# Editing a minibinder against an epimerase/dehydratase domain protein

The target is an NAD-dependent epimerase/dehydratase domain-containing protein.

Target sequence: MKILILGAGDLGTEAGLRFVAAGHQVTAWRRRTELLPATFAAQRVDLGDPAADWPRIDAETDTVVFTPAAPERSESAYRRTYLQAVRRLAQTLVRDGVAPRRVLLVSSTAVYGDAGGGWISEGDPVSPQTPTAKILAETETLVRETLNHAVVLRLSGIYGPGRNHLVNQLKNGTARRPERTTWTNRIHRDDAAAAIVHLCTMDAAPEPLYLGVDHEPADLAEVQGFLAEQLGVAAPMPGETAVSRGGDRRLSNARLLSTGFTFTFPSYREGYASVLAGDGVRHP

Starting binder: ITFTPEEQKKNHAFGKRIVKHFSDEEVEQFIRDSKGDPKRNHFFKMMLAALKKFSREELKAKLKRLE

Structure prediction before any mutation:
């Protein structure tokens, strides 16, 4: 199959490599195309530049994967990189007469709100609390309205090679342990990439929405304790810490599992063990 | 300009998306941007002509009947 990846950063590059390994042809659009693997066809596109010309999309493009990476966490950057770029994708597919079998948007579970530690699944309403989360929710709506055969994958906190904010906080002594149970949700970068490829290549028609989260929502204090022990550092002192942008909740992966998807890193324990062993690379 | 049956099916689907989600100005831009592609250019000119003749509600009904 011919795969087009828009915004091939760390996650998009890993997904692209997995598509190639499965025998598919990958074209990737990004600004710095020199950073892409030699196995991709590459086209220089600034998805966040409203003045940039978009190249013609190959008429035989089967699958489009939209994996944007905003240059900063601001309302204006998210609006350009997500909302406006999706609108341009919809326009360009019509312009070029391209009707992909599948369009996958990588979104975020930041679109959900606090649930008081309760479970959230795909059937629950969004409650975006930040400007960037509101833009992601608008982008998802635009995708449903303007793109046929669209699948939205809402990823929880991505960690993995070179993506280890919590590990760094423990190493530098800035981590603080909440005294109240504070549920956290995450997915290893490799599993996020594998889920993208799975949802694009599985035989059955996918549902329009999936949550990408590992098997084990976990209390932040427990995750911190595990990491402190593995690192041989002191457990964090009690104190205030940044909570997830969506608040206190547990995210269900049951719909993703029902497709036959298998996690390589089912919990933070396996995933962080791999990170601390130095496995894998973060793509540039 | 002649469309194959597969192209006609795709054009029907694109026509429904245009009527529902794209402005007349956007269709004019598609015409300008498709000058190097005679089949796409002709399709967009047909769509613009239809959008000038009928309301979008009328076109939605006409396109539904062609299914």
């Amino acid at each position: 199959m011919k795969i087009l990846i828009l915004g091939a950063g760390d996650l998009g590059t890993e997904a692209g490599l997995r598509f190639v390994a499965a025998g598919h042809q990958v074209t990737a659009w990004r600004r710095r195309t020199e950073l892409l693997p030699a196995t991709f066809a590459a086209q220089r596109v600034d998805l966040g530049d409203p003045a940039a010309d978009w190249p013609r999309i190959d008429a035989e493009t089967d699958t489009v994967v939209f994996t944007p990476a905003a240059p900063e966490r601001s309302e204006s950057a998210y609006r350009r990189t997500y909302l406006q770029a999706v609108r341009r994708l919809a326009q360009t597919l019509v312009r070029d007469g391209v009707a992909p079998r599948r369009v996958l948007l990588v979104s975020s579970t930041a679109v959900y709100g606090d649930a008081g530690g309760g479970w959230i699944s795909e059937g629950d309403p969004v409650s975006p609390q930040t400007p960037t989360a509101k833009i992601l929710a608008e982008t998802e709506t635009l995708v449903r309205e303007t793109l046929n055969h669209a699948v939205v994958l809402r990823l929880s906190g991505i960690y993995g090679p070179g993506r280890n904010h919590l590990v760094n906080q423990l190493k530098n002594g800035t981590a603080r342990r909440p005294e109240r149970t504070t549920w956290t949700n995450r997915i290893h970068r490799d599993d996020a990439a594998a889920a993208i490829v799975h949802l694009c290549t599985m035989d059955a028609a996918p549902e329009p929405l999936y949550l990408g989260v590992d098997h084990e929502p976990a209390d932040l204090a427990e995750v911190q304790g595990f990491l402190a022990e593995q690192l041989g550092v002191a457990a964090p002192m009690p104190g205030e810490t940044a909570v997830s942008r969506g608040g206190d909740r547990r995210l269900s992966n049951a719909r993703l599992l029902s497709t036959g998807f298998t996690f390589t890193f089912p919990s933070y324990r396996e995933g962080y063990a791999s990170v601390l062993a130095g496995d894998g690379v973060r793509h540039p | 300009i002649t469309f194959t049956p597969e192209e006609q099916k795709k054009n029907h689907a694109f026509g429904k998306r245009i009527v529902k989600h794209f402005s007349d100005e956007e269709v004019e831009q598609f015409i300008r941007d498709s000058k190097g592609d005679p089949k796409r250019n002709h399709f967009f000119k047909m769509m613009l002509a239809a959008l000038k003749k009928f309301s979008r509600e009328e076109l939605k009904a006409k396109l539904k009947r062609l299914e």

Every structure and outcome here is a computed prediction, and none comes from a measurement.

## p.His21Phe

Does p.His21Phe make this a better or a worse binder?

Prediction: Neither; it stays comparable. In the binder's first helix, His21 lies against target Glu145 and Thr146 and forms hydrogen bonds with Arg87 and the Glu145 backbone. Phenylalanine keeps the packing and loses the bonds, which suggests they add little net benefit. The starting design remains the running best.

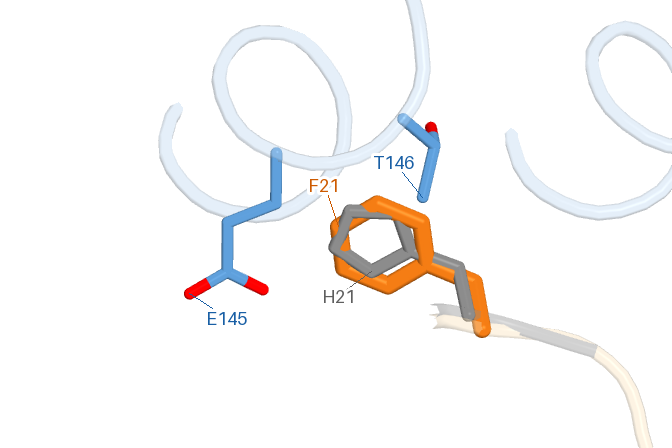
The p.His21Phe edit beside target Glu145 and Thr146, with the old side chain gray, the new one orange and target residues blue. The close-ups each come from a single predicted structure, whose polar contacts are dashed; some don't hold up in repeat predictions, and the text doesn't count them.

## p.Lys10Ala + p.Phe14Tyr

Is binding preserved, improved or reduced following p.Lys10Ala + p.Phe14Tyr?

Prediction: Greatly reduced, with no reliable model of the complex. Both edits are in the first helix, where Lys10 has no lasting target contact and Phe14 rests on target Val94, Gly97 and Val98. Tyrosine's hydroxyl may suit that nonpolar patch poorly, but this variant cannot separate the edits.

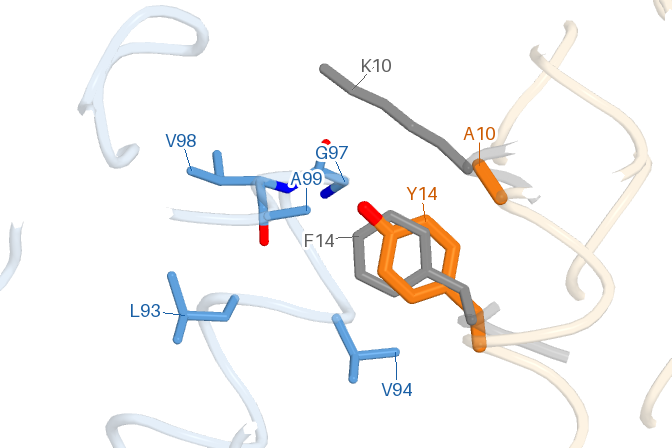
The p.Lys10Ala + p.Phe14Tyr edits, with target Val94, Gly97 and Val98.

## p.Phe14Ile

Does binding rise after p.Phe14Ile?

Prediction: No, it falls. Isoleucine still meets target Val94 and Gly97 but misses Val98. Binder Lys10 and Arg17 gain contacts, while binder Arg40 loses its hydrogen bond to the Val94 backbone. A short, branched side chain apparently covers this patch less well than a flat ring.

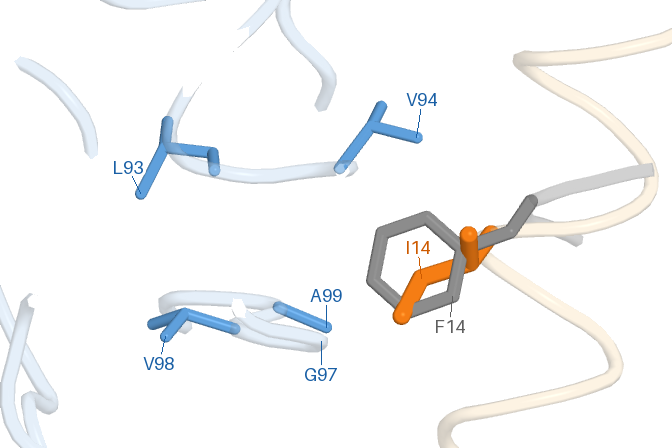
The p.Phe14Ile edit near target Val94, Gly97 and Val98.

## p.Arg17Leu

Is the binder better or worse with p.Arg17Leu?

Prediction: Much better. Arg17, in the first helix, donates a hydrogen bond to the backbone of target Thr146. Leucine packs against that residue instead, and binder Lys10 now reaches target Ala99. A compact nonpolar group is probably easier to bury here than a charge. This variant becomes the running best.

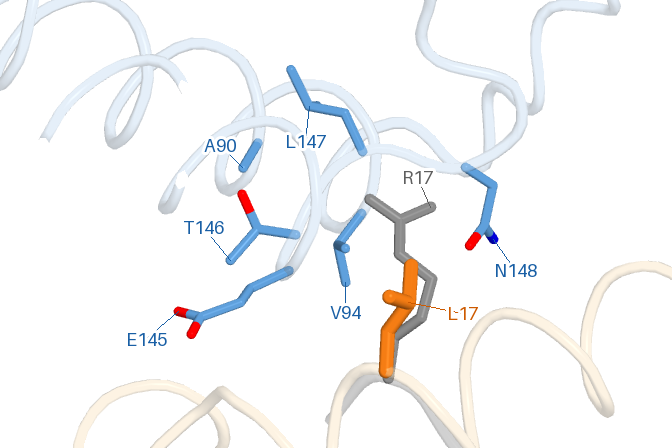
The p.Arg17Leu edit among target Ala90, Val94, Thr146 and Leu147.

## p.His21Phe with Leu17 in place

With Leu17 in the binder, does p.His21Phe preserve, improve or reduce binding?

Prediction: It improves binding. This time Phe21 keeps its backbone hydrogen bond to target Arg87 and settles against Arg87, Ala90, Leu142 and Thr146, spanning two target helices. Binder Leu17 also gains contact with target Val94.

The same edit is neutral alongside binder Arg17, so its value depends on its neighbor one helical turn away. Leucine may let the ring join a continuous nonpolar surface. The running best now carries both edits.

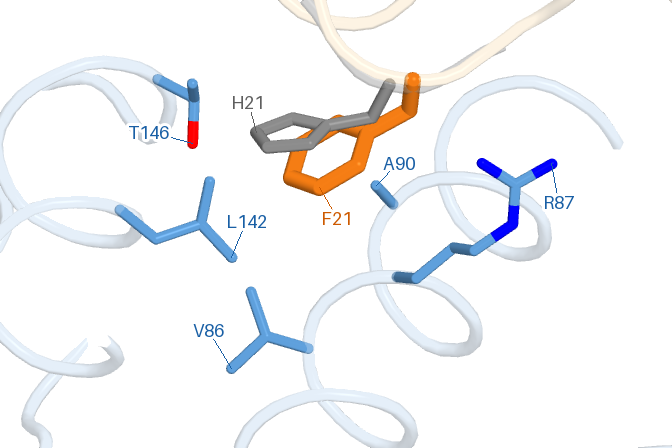
The p.His21Phe edit with target Arg87, Ala90, Leu142 and Thr146, the old binder overlaid on the new pose.

## p.Phe22Tyr

Does p.Phe22Tyr raise binding?

Prediction: No, binding drops. From the loop after the binder's first helix, Phe22 touches target Ala90, Gln91 and Val94. Tyrosine loses Ala90, and neighboring binder Phe21 loses its hold on target Arg87. Making room for the hydroxyl may disturb the surrounding fit.

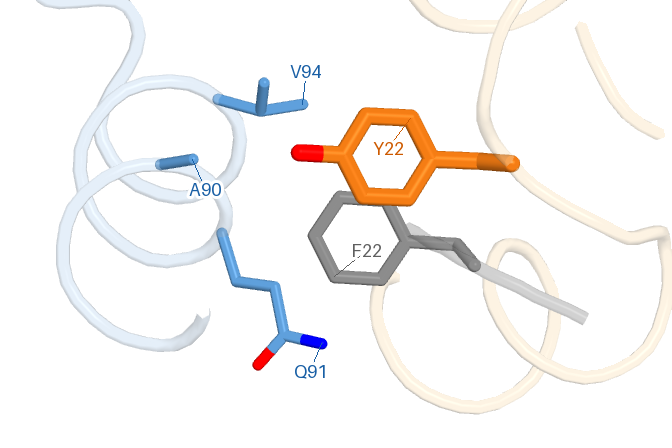
The p.Phe22Tyr edit beside target Ala90, Gln91 and Val94.

## p.Arg40Ile

Does p.Arg40Ile yield a better or a worse binder?

Prediction: A far worse binder. Arg40 reaches from the third helix to form hydrogen bonds with the backbone of target Val94 and Arg95, near the end of a helix. Backbone carbonyls at helix ends often lack partners. Isoleucine's side chain cannot supply one and only grazes target Val94 and Gly97, which probably explains the loss.

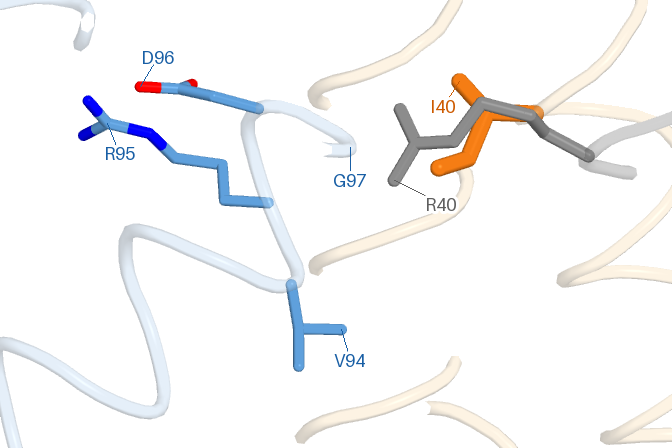
The p.Arg40Ile edit near target Val94, Arg95, Asp96 and Gly97.

## p.Leu17Trp

Is binding maintained, improved or reduced by p.Leu17Trp?

Prediction: Sharply reduced. In the running best, Leu17 nestles among target Ala90, Leu93, Val94, Thr146 and Leu147. Tryptophan adds a hydrogen bond to the Thr146 backbone but loses Ala90, while binder Phe21 stops packing against target Arg87 and Leu142. The bulky indole seems to disrupt a site that leucine fits well.

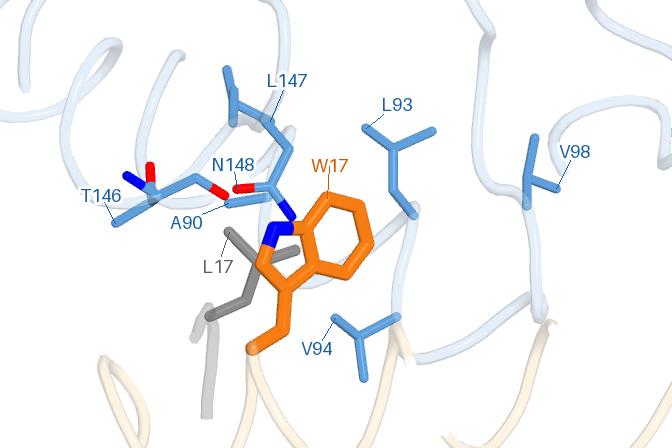
The p.Leu17Trp edit among target Ala90, Leu93, Val94, Thr146 and Leu147.

## p.Phe14Ser

Does binding increase with p.Phe14Ser?

Prediction: No, it falls steeply, and the binder's placement becomes uncertain. Phe14 now covers target Val94 and the loop from Gly97 to Ala99. Small, polar serine presumably leaves much of that surface bare.

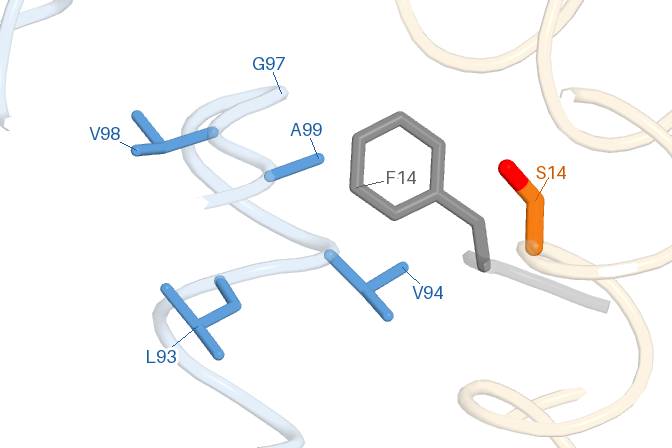
The p.Phe14Ser variant overlaid on the earlier design's pose, with target Val94, Gly97, Val98 and Ala99.

## p.Ile18Trp

Will p.Ile18Trp leave the binder better or worse?

Prediction: Much worse, with no dependable bound arrangement. Ile18 in the first helix sits against target Val94, which several other binder side chains also surround. There is probably too little room for tryptophan.

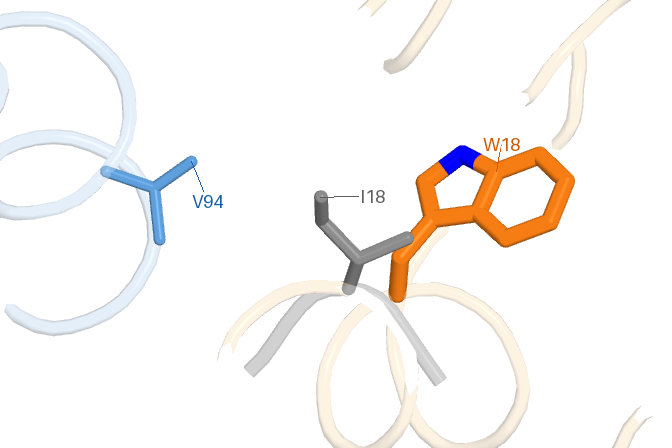
The p.Ile18Trp edit next to target Val94.

## p.Phe14Leu + p.Glu26Leu

Is binding preserved, improved or reduced after p.Phe14Leu + p.Glu26Leu?

Prediction: Heavily reduced, and the complex cannot be modelled with confidence. One edit removes the ring at binder position 14. The other removes the charge that lets Glu26, in the second helix, form a salt bridge with target Arg87. Either or both could be responsible.

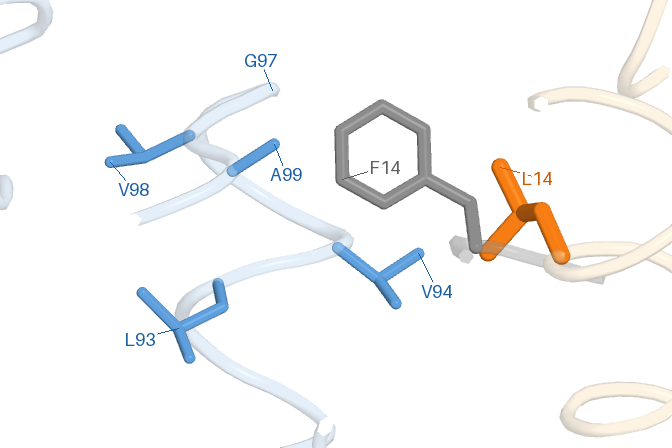
The p.Phe14Leu edit with target Val94, Gly97, Val98 and Ala99.

## p.Ala13Phe

Does binding rise after p.Ala13Phe?

Prediction: Yes, it rises. Ala13 in the first helix only brushes target Ala99 and Asn148. Phenylalanine packs against both, along with Leu93 and Leu147, apparently filling space between two target loops that a methyl group cannot reach. The edit joins the running best.

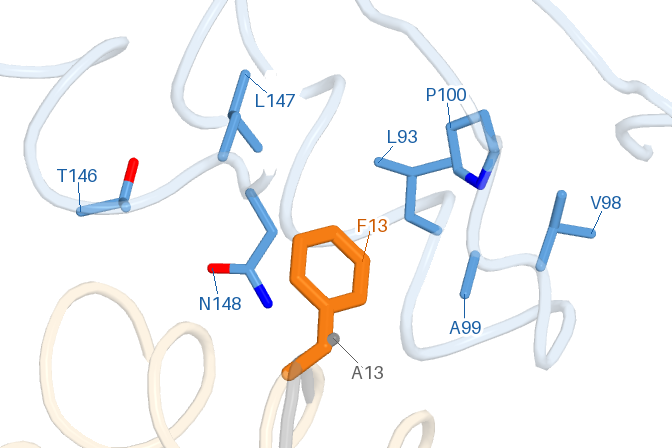
The p.Ala13Phe edit among target Leu93, Ala99, Leu147 and Asn148.

## p.Phe13Tyr + p.Leu17Tyr

Does p.Phe13Tyr + p.Leu17Tyr produce a better or a worse binder?

Prediction: A far worse one. Binder Tyr13 forms a hydrogen bond with target Asn148 but loses Leu93 and Leu147. Binder Tyr17 bonds to the target backbone from Thr146 to Asn148 but leaves Ala90 and Val94. Neither edit can be blamed alone, though the new hydrogen bonds, which must compete with water, seem a poor trade for nonpolar packing.

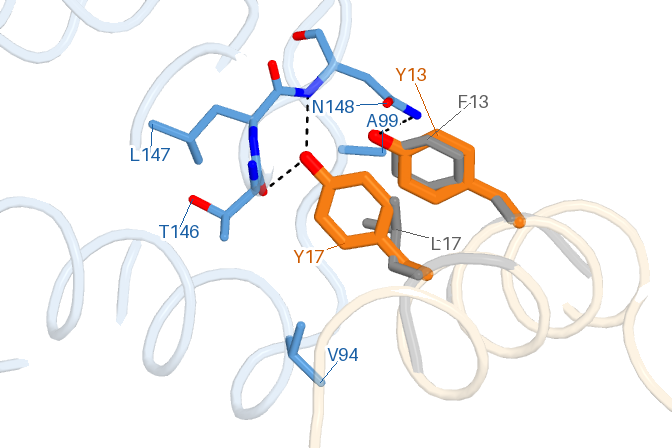
The p.Phe13Tyr + p.Leu17Tyr edits with target Ala99, Thr146, Leu147 and Asn148, the old binder overlaid on the new pose.

## p.Lys20Phe + p.Phe30Leu

Following p.Lys20Phe + p.Phe30Leu, is binding preserved, improved or reduced?

Prediction: Improved. In the first helix, Phe20 lies on target Glu145 and Thr146, whereas lysine touches Leu142 and Thr146. In the second helix, Leu30 keeps target Val94 and gives up Arg95. Binder Phe21 also gains a backbone hydrogen bond to target Gln91. The benefit could come from the new ring, the trimmer side chain or both, and the edits are carried forward together.

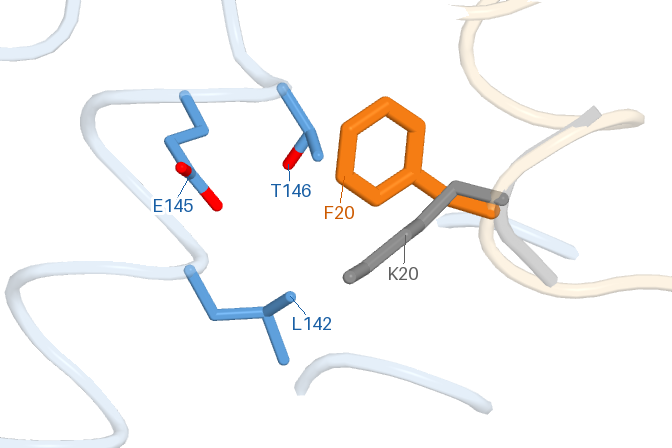
The p.Lys20Phe edit beside target Leu142, Glu145 and Thr146.

## p.Arg40Tyr

Does binding go up with p.Arg40Tyr?

Prediction: No, it stays about level. Tyrosine keeps a hydrogen bond to the backbone of target Val94, loses the one to Arg95, and packs against Val94 and Gly97. Set beside the isoleucine variant, this suggests that reach and a hydrogen bond donor matter more than charge. The running best keeps Arg40.

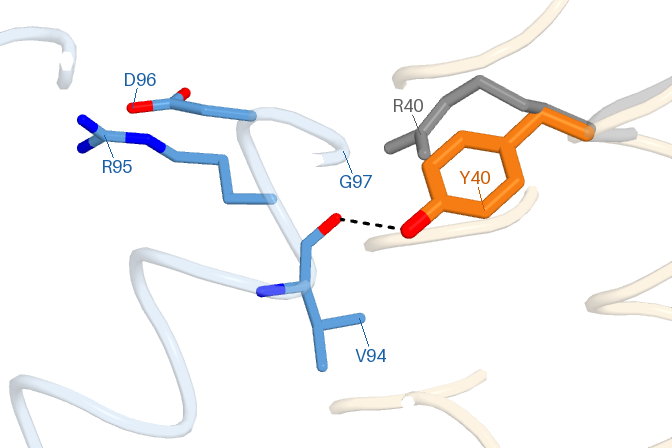
The p.Arg40Tyr edit near target Val94, Arg95 and Gly97.

## p.Met46Glu

Is the binder better or worse after p.Met46Glu?

Prediction: Neither; it remains comparable. This third-helix position makes no persistent target contact with either side chain, which probably explains why it tolerates a new charge. The edit is not kept.

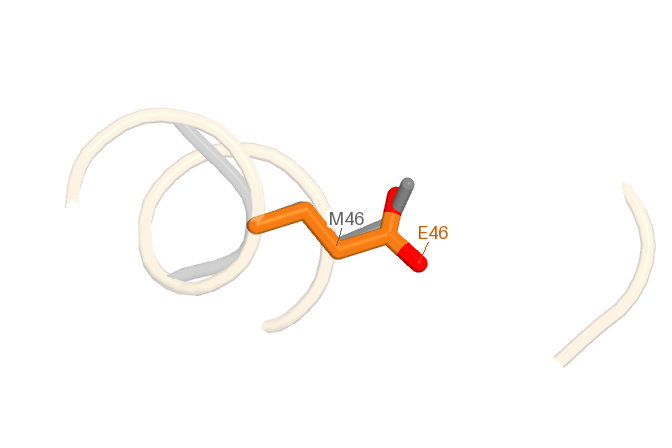
The p.Met46Glu edit, with no target residue close enough to draw.

## p.Ile18Val + p.Leu30Tyr

Does p.Ile18Val + p.Leu30Tyr preserve, improve or reduce binding?

Prediction: It reduces binding. Binder Ile18 and Leu30 both press on target Val94. The shorter valine scarcely reaches it, and tyrosine lies against target Arg95 instead. Looser packing around Val94 is a plausible cause, though each edit's share is unknown.

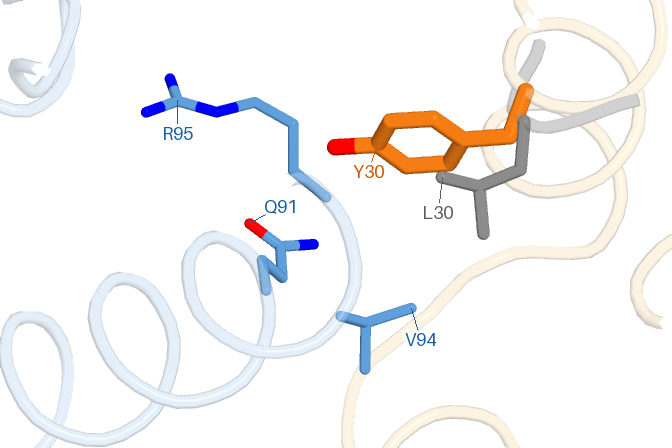
The p.Leu30Tyr edit beside target Gln91, Val94 and Arg95.

## The best design and what the target wants

The overall best carries p.Ala13Phe + p.Arg17Leu + p.Lys20Phe + p.His21Phe + p.Phe30Leu. It is predicted to bind far better than the start, with a confidently modelled interface.

Final binder: ITFTPEEQKKNHFFGKLIVFFFSDEEVEQLIRDSKGDPKRNHFFKMMLAALKKFSREELKAKLKRLE

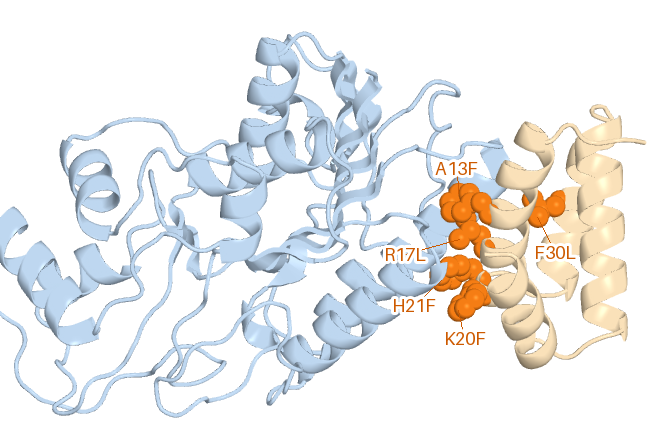
The whole final complex, with the target pale blue, the binder pale orange and side chains that differ from the start as orange spheres.

The predictions favor a nonpolar face on the binder's first helix. Phe13 bridges the target loops at Ala99 and Asn148, Phe14 covers target Val94 and Gly97 to Ala99, and Leu17 and Phe21 span the target helices bearing Ala90 and Thr146. Phe21 helps once compact Leu17 is present. Binder Ile18, Phe22, Leu30 and Phe44 complete the packing around target Val94, while the evidence for choosing Phe20 and Leu30 applies only to the pair.

Around that core, the predictions favor a long hydrogen bond donor, arginine or tyrosine, at binder position 40 to meet the target backbone. The best design also retains the salt bridge from binder Glu26 to target Arg87, although no variant tests it alone.

They disfavor smaller side chains at binder position 14, tryptophan at 17 or 18, arginine at 17, tyrosine at 22 and isoleucine at 40. Within the core, this target is predicted to reward snug nonpolar packing over added hydrogen bonds.